This site asks a binder to cover greasy helical surfaces while accommodating the charges scattered among them. It belongs to an ArsR family transcriptional regulator from Pseudomonadota, and mixes leucines and a tryptophan with arginines and aspartates. All structures and outcomes here come from computation, not measurement.

Target sequence: MMRIQETFRALADPTRREILMHLSRREMTIGEVTDKFEITRAAVKKHLNILEEGQLISVHVQGRERINRLEAQGLSAVSDWIGYFDQFWDQRLDALKNAVEDAENAKRKSIKGKV

Starting binder, a 63-residue minibinder with two main helices: ENFEDYMTPEEKRMVRRMQDMIEAVKKSGMSPSTKRREISELKLVLDIYLVVLKIRYELEEKQ

The two are predicted to dock like this:
């Protein structure tokens, strides 16, 4: 629960979402991730740290290599959280639709009043 | 891409709901600045949801 905020923070950046898409296909070193982008290795390292804090990746050491691997735990938490609000989304949509309809009806009455 | 084929009916409904919300805001009487903020926030949530669903599909396909 408390870690969901860090997960959403990690997902808010489009570059970090793209990194996750690469990692969904295979695990990668920081060098391999860096090769996919037009940013510095230091910038990639900061992105990977934020992703790890959000529980979206883990790092494991194999010899001298640090290998980044995608973690399903954080992804499940986000999808569950969004799905939890299913009925509240319906209520908000209905309220917006009613407000649009009320505004359109008031506009039509104003136009008829000028004729 | 056809990752929509891999979403559950409930997930498709949630995506449609977020899209409908964006359109309702566009049609509303809100100020232009309020519309931009509301649409930006809804699009961010939608983009996050879609990326999460696509990644879960790719991970499940590997198993």
């Amino acid at each position: 629960m408390m870690r969901i905020q860090e997960t959403f923070r990690a997902l808010a950046d489009p570059t970090r979402r793209e990194i996750l898409m690469h990692l969904s296909r295979r695990e990668m070193t920081i060098g391999e991730v860096t090769d996919k982008f037009e940013i510095t290795r230091a910038a990639v390292k900061k992105h990977l740290n934020i992703l790890e804090e959000g529980q979206l990746i883990s790092v494991h050491v194999q010899g001298r290599e640090r290998i980044n691997r995608l973690e399903a735990q954080g992804l499940s938490a986000v999808s569950d959280w969004i799905g939890y609000f299913d009925q509240f989304w319906d209520q908000r949509l209905d309220a917006l639709k009613n407000a649009v309809e009320d505004a359109e009806n008031a506009k039509r009455k104003s136009i008829k009043g000028k004729v | 891409e056809n990752f929509e084929d891999y979403m559950t009916p409930e997930e498709k409904r949630m995506v449609r709901r977020m899209q409908d919300m964006i359109e309702a805001v566009k049609k509303s009487g809100m100020s232009p600045s309020t519309k931009r903020r509301e649409i930006s926030e809804l699009k961010l949530v939608l983009d996050i949801y879609l990326v999460v669903l696509k990644i879960r599909y790719e991970l499940e396909e590997k198993q």

## Position 59

Is the Leu59Ala variant predicted to bind more strongly or weakly than the starting design? More weakly. Binder Leu59, late in the second helix, rests against target Leu70 and Ala72. Alanine probably cannot fill that space, though the variant yields no reliable bound structure to check.

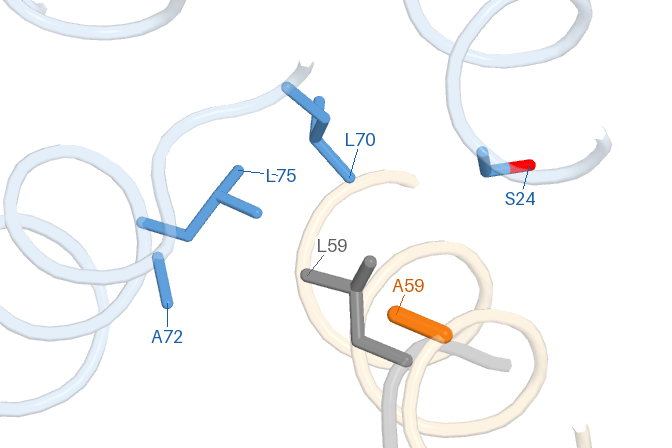
Leu59Ala beside target Ser24, Leu70, Ala72 and Leu75, with the old side chain gray, the new one orange and target residues blue. Each close-up shows one of several predicted models, with close polar atoms joined by dashes; a bond that most other predictions lack is treated as absent in the text.

## Position 56

Is Arg56Ser computed to harm or help the complex? Neither; it is roughly neutral. This second-helix arginine only grazes target Ser79, and serine only grazes target Leu75, so little seems at stake. The starting design remains the running best.

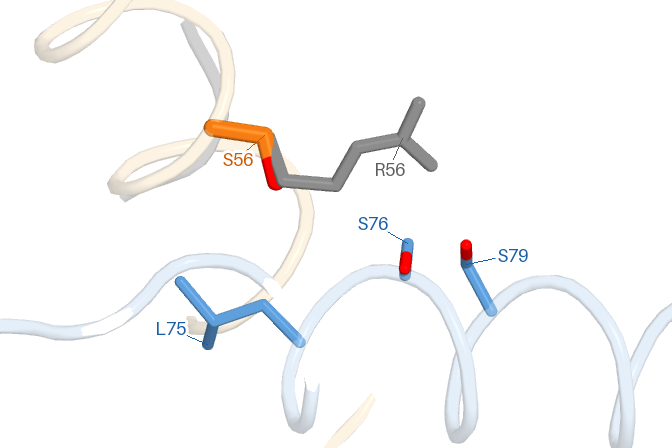
Arg56Ser near target Leu75, Ser76 and Ser79.

## Positions 47 and 58

How is the variant with Asp47Glu and Glu58Tyr predicted to fare against the running best? About equally. The longer acid at 47 forms a salt bridge with target Arg17. Tyr58 lies against target Met21 and Ser24 but loses glutamate's hydrogen bond to that serine. Gain and loss may cancel, and neither change is kept.

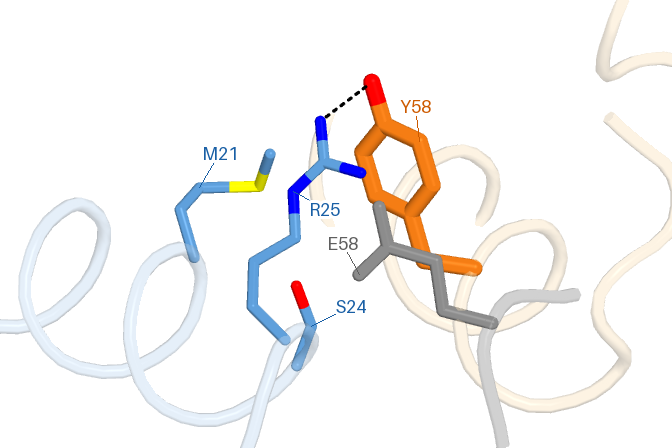
Glu58Tyr near target Met21, Ser24 and Arg25.

## Positions 45, 47 and 55

Do Val45Ile, Asp47Glu and Ile55Ser make a weaker or stronger modelled partner? Weaker, it appears, with no dependable bound arrangement, so they are dropped. Binder Ile55 nestles among target Leu20, Met21, Ser24, Leu70 and Leu75, whereas the other two original residues only brush the target. A small polar serine in that oily hollow is the likeliest culprit, though it is not tested alone.

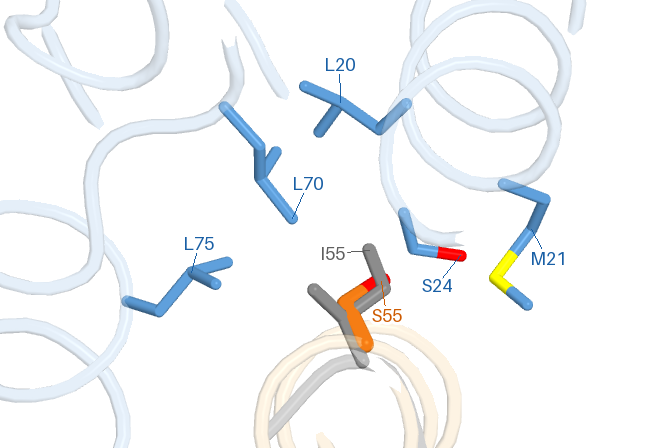
Ile55Ser among target Leu20, Met21, Ser24, Leu70 and Leu75.

## Positions 49 and 62

Should I expect Tyr49Arg and Lys62Gln to leave binding intact, or alter it? Alter it for the better, by prediction, and both enter the running best. Binder position 49 trades packing against target Ile82 for a salt bridge with target Asp86, which binder Arg17 gives up. Near the binder's tip, Gln62 keeps a hydrogen bond to the backbone of target Ser24 and removes a positive charge beside target Arg25. Either improvement in charge matching could be responsible.

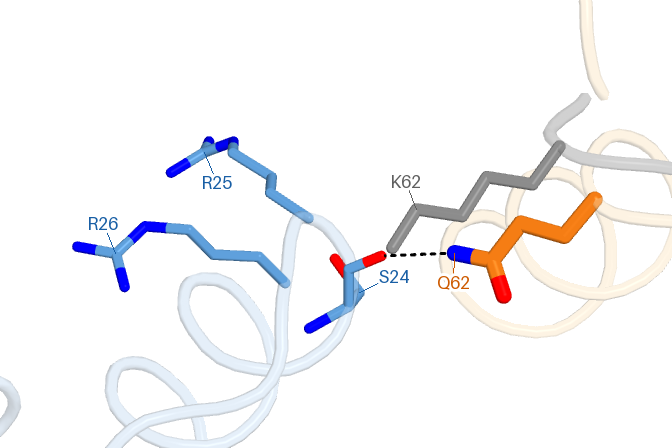
Lys62Gln near target Ser24, Arg25 and Arg26.

## Positions 48 and 49

Is the variant with Ile48Trp and Arg49Asn expected to bind more strongly or weakly? Far more weakly; no trustworthy complex emerges, and it is discarded. Tryptophan may be too bulky where isoleucine meets target Leu11, and asparagine is uncharged, so it cannot keep the salt bridge to target Asp86.

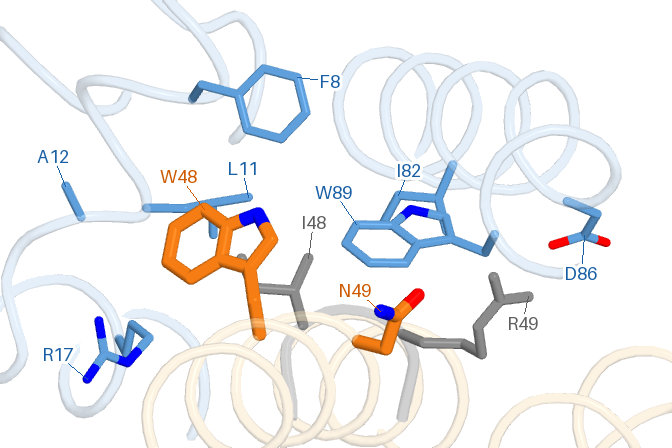
Ile48Trp and Arg49Asn near target Phe8, Leu11, Ala12, Arg17, Ile82, Asp86 and Trp89.

## Position 13

Is Arg13Phe harmful or helpful to the modelled complex? Harmful. This first-helix arginine pairs with target Asp90, while phenylalanine finds no lasting contact. Losing the salt bridge probably explains the decline, and arginine stays.

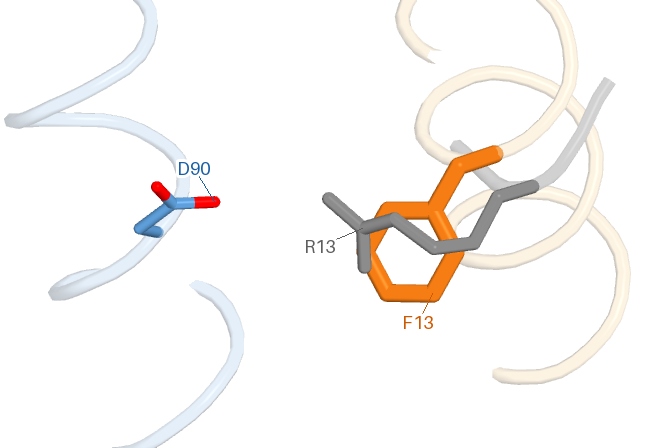
Arg13Phe near target Asp90.

## Position 30

How does Met30Leu compare with the running best in the predictions? It fares about equally. In the loop between the binder's helices, methionine touches target Ala99 and Val100, and leucine touches Ala99 and Ala103. One greasy contact appears as good as another, and methionine stays for now.

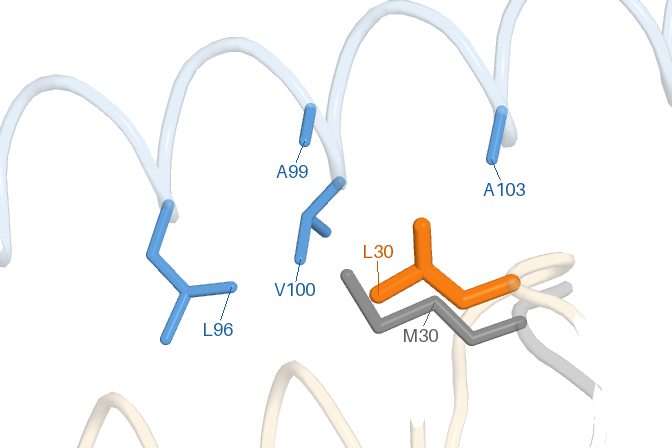
Met30Leu near target Leu96, Ala99, Val100 and Ala103.

## Positions 48, 52 and 54

Do Ile48Phe, Val52Phe and Lys54Met give a weaker or stronger predicted partner? Weaker, it appears, and none is kept. Phe48 adds target Arg17 to the existing contact with Leu11, and Phe52 shifts from target Ser79 and Ile82 to Leu75 and Val78. Position 54 sheds a repulsion with target Arg25 but loses its hold on target Met21. The two rings may crowd this face of the second helix.

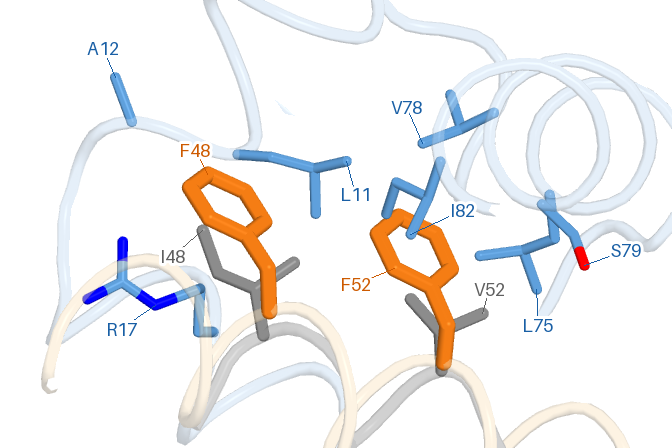
Val52Phe and Ile48Phe near target Leu11, Ala12, Arg17, Leu75, Val78, Ser79 and Ile82.

## Positions 13, 41 and 54

Should I expect Arg13Thr, Glu41Val and Lys54Leu to leave binding intact? No, they are predicted to worsen it, and are set aside. Leu54 keeps contact with target Met21 without lysine's charge, and position 41 merely skims the target either way. Thr13, like phenylalanine earlier, forfeits the salt bridge to target Asp90, making it the main suspect.

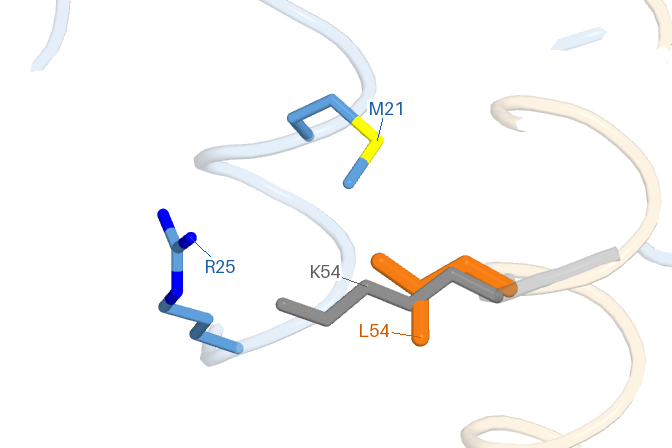
Lys54Leu near target Met21 and Arg25.

## Positions 30, 40 and 51

Is the variant with Met30Leu, Ser40Gly and Val51Asp a stronger or weaker predicted binder? Stronger, and it becomes the running best. Binder Val51 lay against target Arg17 and Met21; aspartate still lies along that arginine and now pairs with its charge, as binder Asp47 loses its own bridge there. Met30Leu was neutral alone and position 40 has no steady target contact, so Asp51 is the plausible, though unproven, source of the gain.

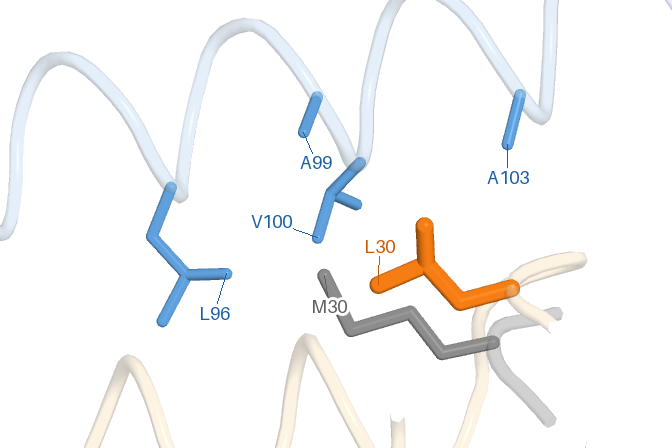
Met30Leu near target Leu96, Ala99, Val100 and Ala103.

## Positions 14 and 56

Are Met14His and Arg56Tyr computed to harm or help the complex? They harm it greatly and are rejected. Tyr56 sits more snugly against target Leu75 and Ser79 than arginine did. In the first helix, however, His14 keeps methionine's contact with target Asp86 but loses Trp89. Flexible, nonpolar methionine may suit that ring better.

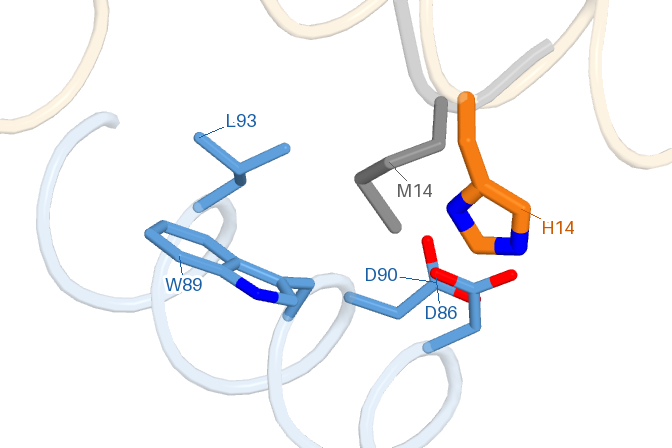
Met14His near target Asp86, Trp89, Asp90 and Leu93.

## Positions 14 and 45

How is the variant with Met14Ile and Val45Ala predicted to fare? Worse, so the running best stands. Ile14 still meets target Asp86 and Trp89, and Ala45 still meets Trp89, so the contacts offer no clear explanation. A branched side chain and a smaller one may simply fit the ring less closely.

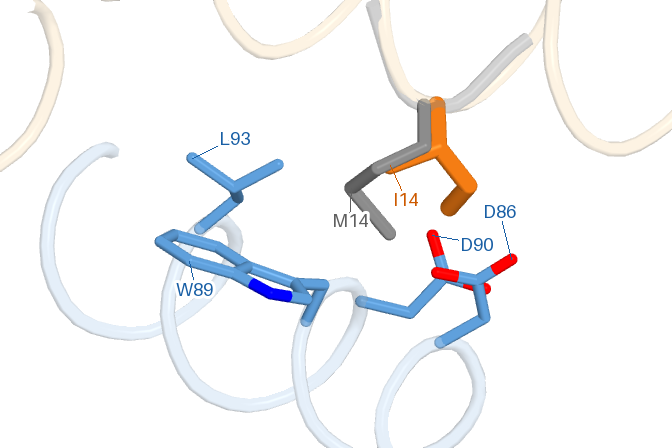
Met14Ile near target Asp86, Trp89, Asp90 and Leu93.

## Position 6

Is the Tyr6Phe variant a weaker or stronger modelled partner? Stronger, it appears, and the change joins the running best. Neither ring, in the binder's opening loop, makes steady contact with the target. Binder Arg56 newly settles against target Ser79, but that hardly explains why removing a hydroxyl helps; the effect is presumably indirect.

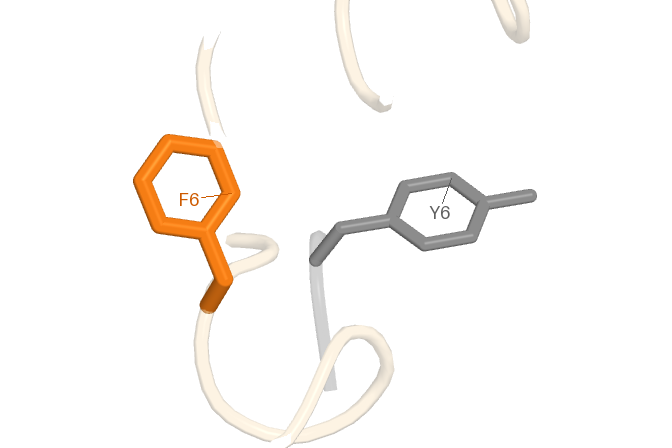
Tyr6Phe, with no target residue close enough to draw.

## Positions 3, 14 and 50

Should I expect Phe3Leu, Met14Ile and Leu50Val to leave binding intact? No, predicted binding becomes far worse, and none is kept. Ile14 now only skims target Asp86, Trp89 and Asp90, and binder Arg56 slips off target Leu75 and Ser79. Positions 3 and 50 have no steady target contact, but shrinking them may loosen the binder's own fold.

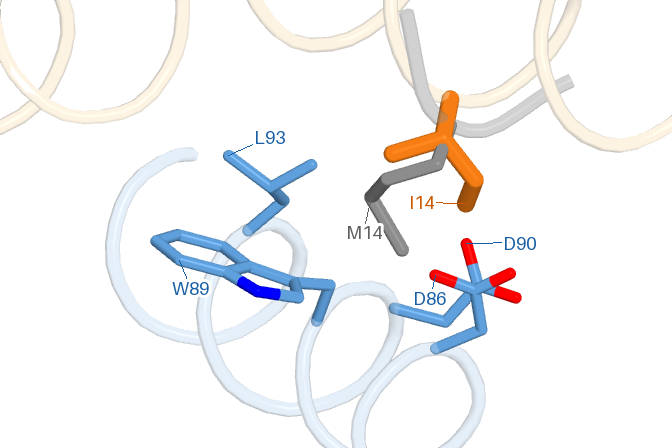
Met14Ile near target Asp86, Trp89, Asp90 and Leu93.

## Positions 30, 49 and 62

Is the variant with Leu30Val, Arg49Gly and Gln62Glu expected to bind more strongly or weakly? Far more weakly, and it is dropped. Val30 no longer reaches target Ala99 and Ala103. Gly49 gives up the bridge to target Asp86 and may destabilize its helix, while position 62 still touches target Arg25. Binder Arg13 and Arg17 also lose their bridges to target Asp90 and Asp94, respectively, so the damage looks widespread.

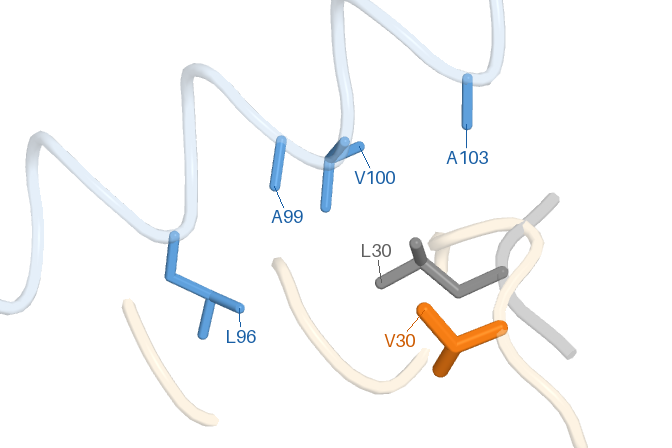
Leu30Val near target Leu96, Ala99, Val100 and Ala103.

## Positions 45, 47 and 55

Are Val45Phe, Asp47Trp and Ile55Leu harmful or helpful in the model? Very harmful, and they are not kept. Phe45 still meets target Trp89, and Leu55 still meets target Leu20, Met21 and Leu75. Trp47 finds no steady partner, removing an acid near target Arg17. These modest shifts do not explain so large a drop, though poor shape fit might.

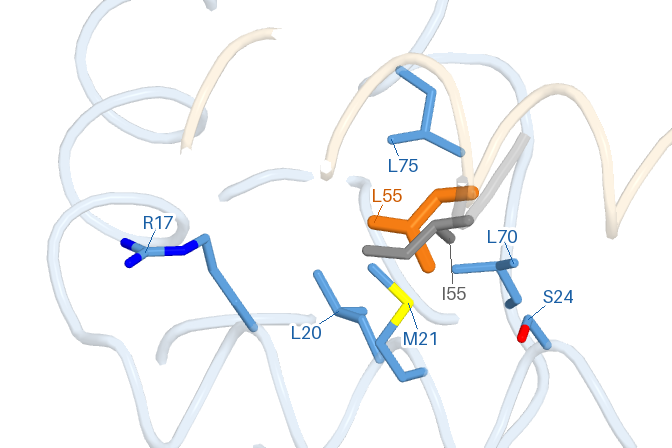
Ile55Leu near target Arg17, Leu20, Met21, Ser24, Leu70 and Leu75.

## What the target wants

The best design overall carries Tyr6Phe, Met30Leu, Ser40Gly, Tyr49Arg, Val51Asp and Lys62Gln. It is predicted to bind far better than the start, with a confidently modelled interface.

Final sequence: ENFEDFMTPEEKRMVRRMQDMIEAVKKSGLSPSTKRREIGELKLVLDIRLDVLKIRYELEEQQ

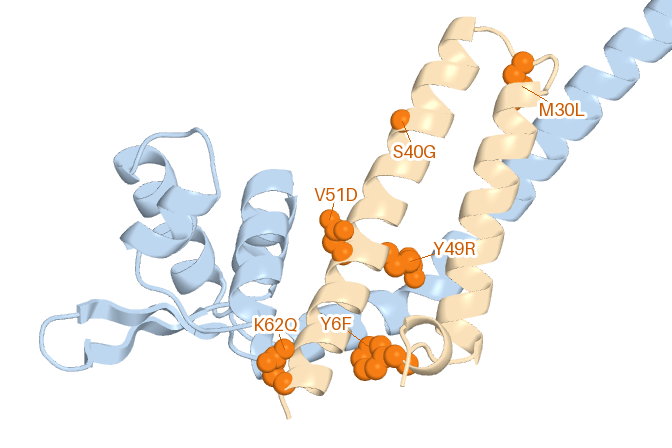
The final complex, with the target pale blue, the binder pale orange and side chains that differ from the start as orange spheres.

The predictions favor medium-sized nonpolar side chains on the greasy surfaces. Binder Ile55 and Leu59 cover the patch around target Leu20, Leu70 and Leu75, with binder Val52 alongside. Binder Met14, Met18 and Val45 gather at target Trp89. Binder Met21 and Val25 cover target Leu96, and leucine or methionine at 30 reaches target Ala99.

Around these, the predictions favor matched charges: binder arginines at 13, 17 and 49 facing target Asp86, Asp90 and Asp94, binder Asp51 facing target Arg17, and binder Glu38 and Glu41 facing target Arg92. Phenylalanine is preferred to tyrosine at 6, away from the interface.

They argue against shrinking Leu59 to alanine or losing the charge at 13. Less certainly, since these changes came in groups, they discourage replacing Met14, Arg49 or Ile55, or crowding the second helix with large rings at 45, 47, 48 and 52.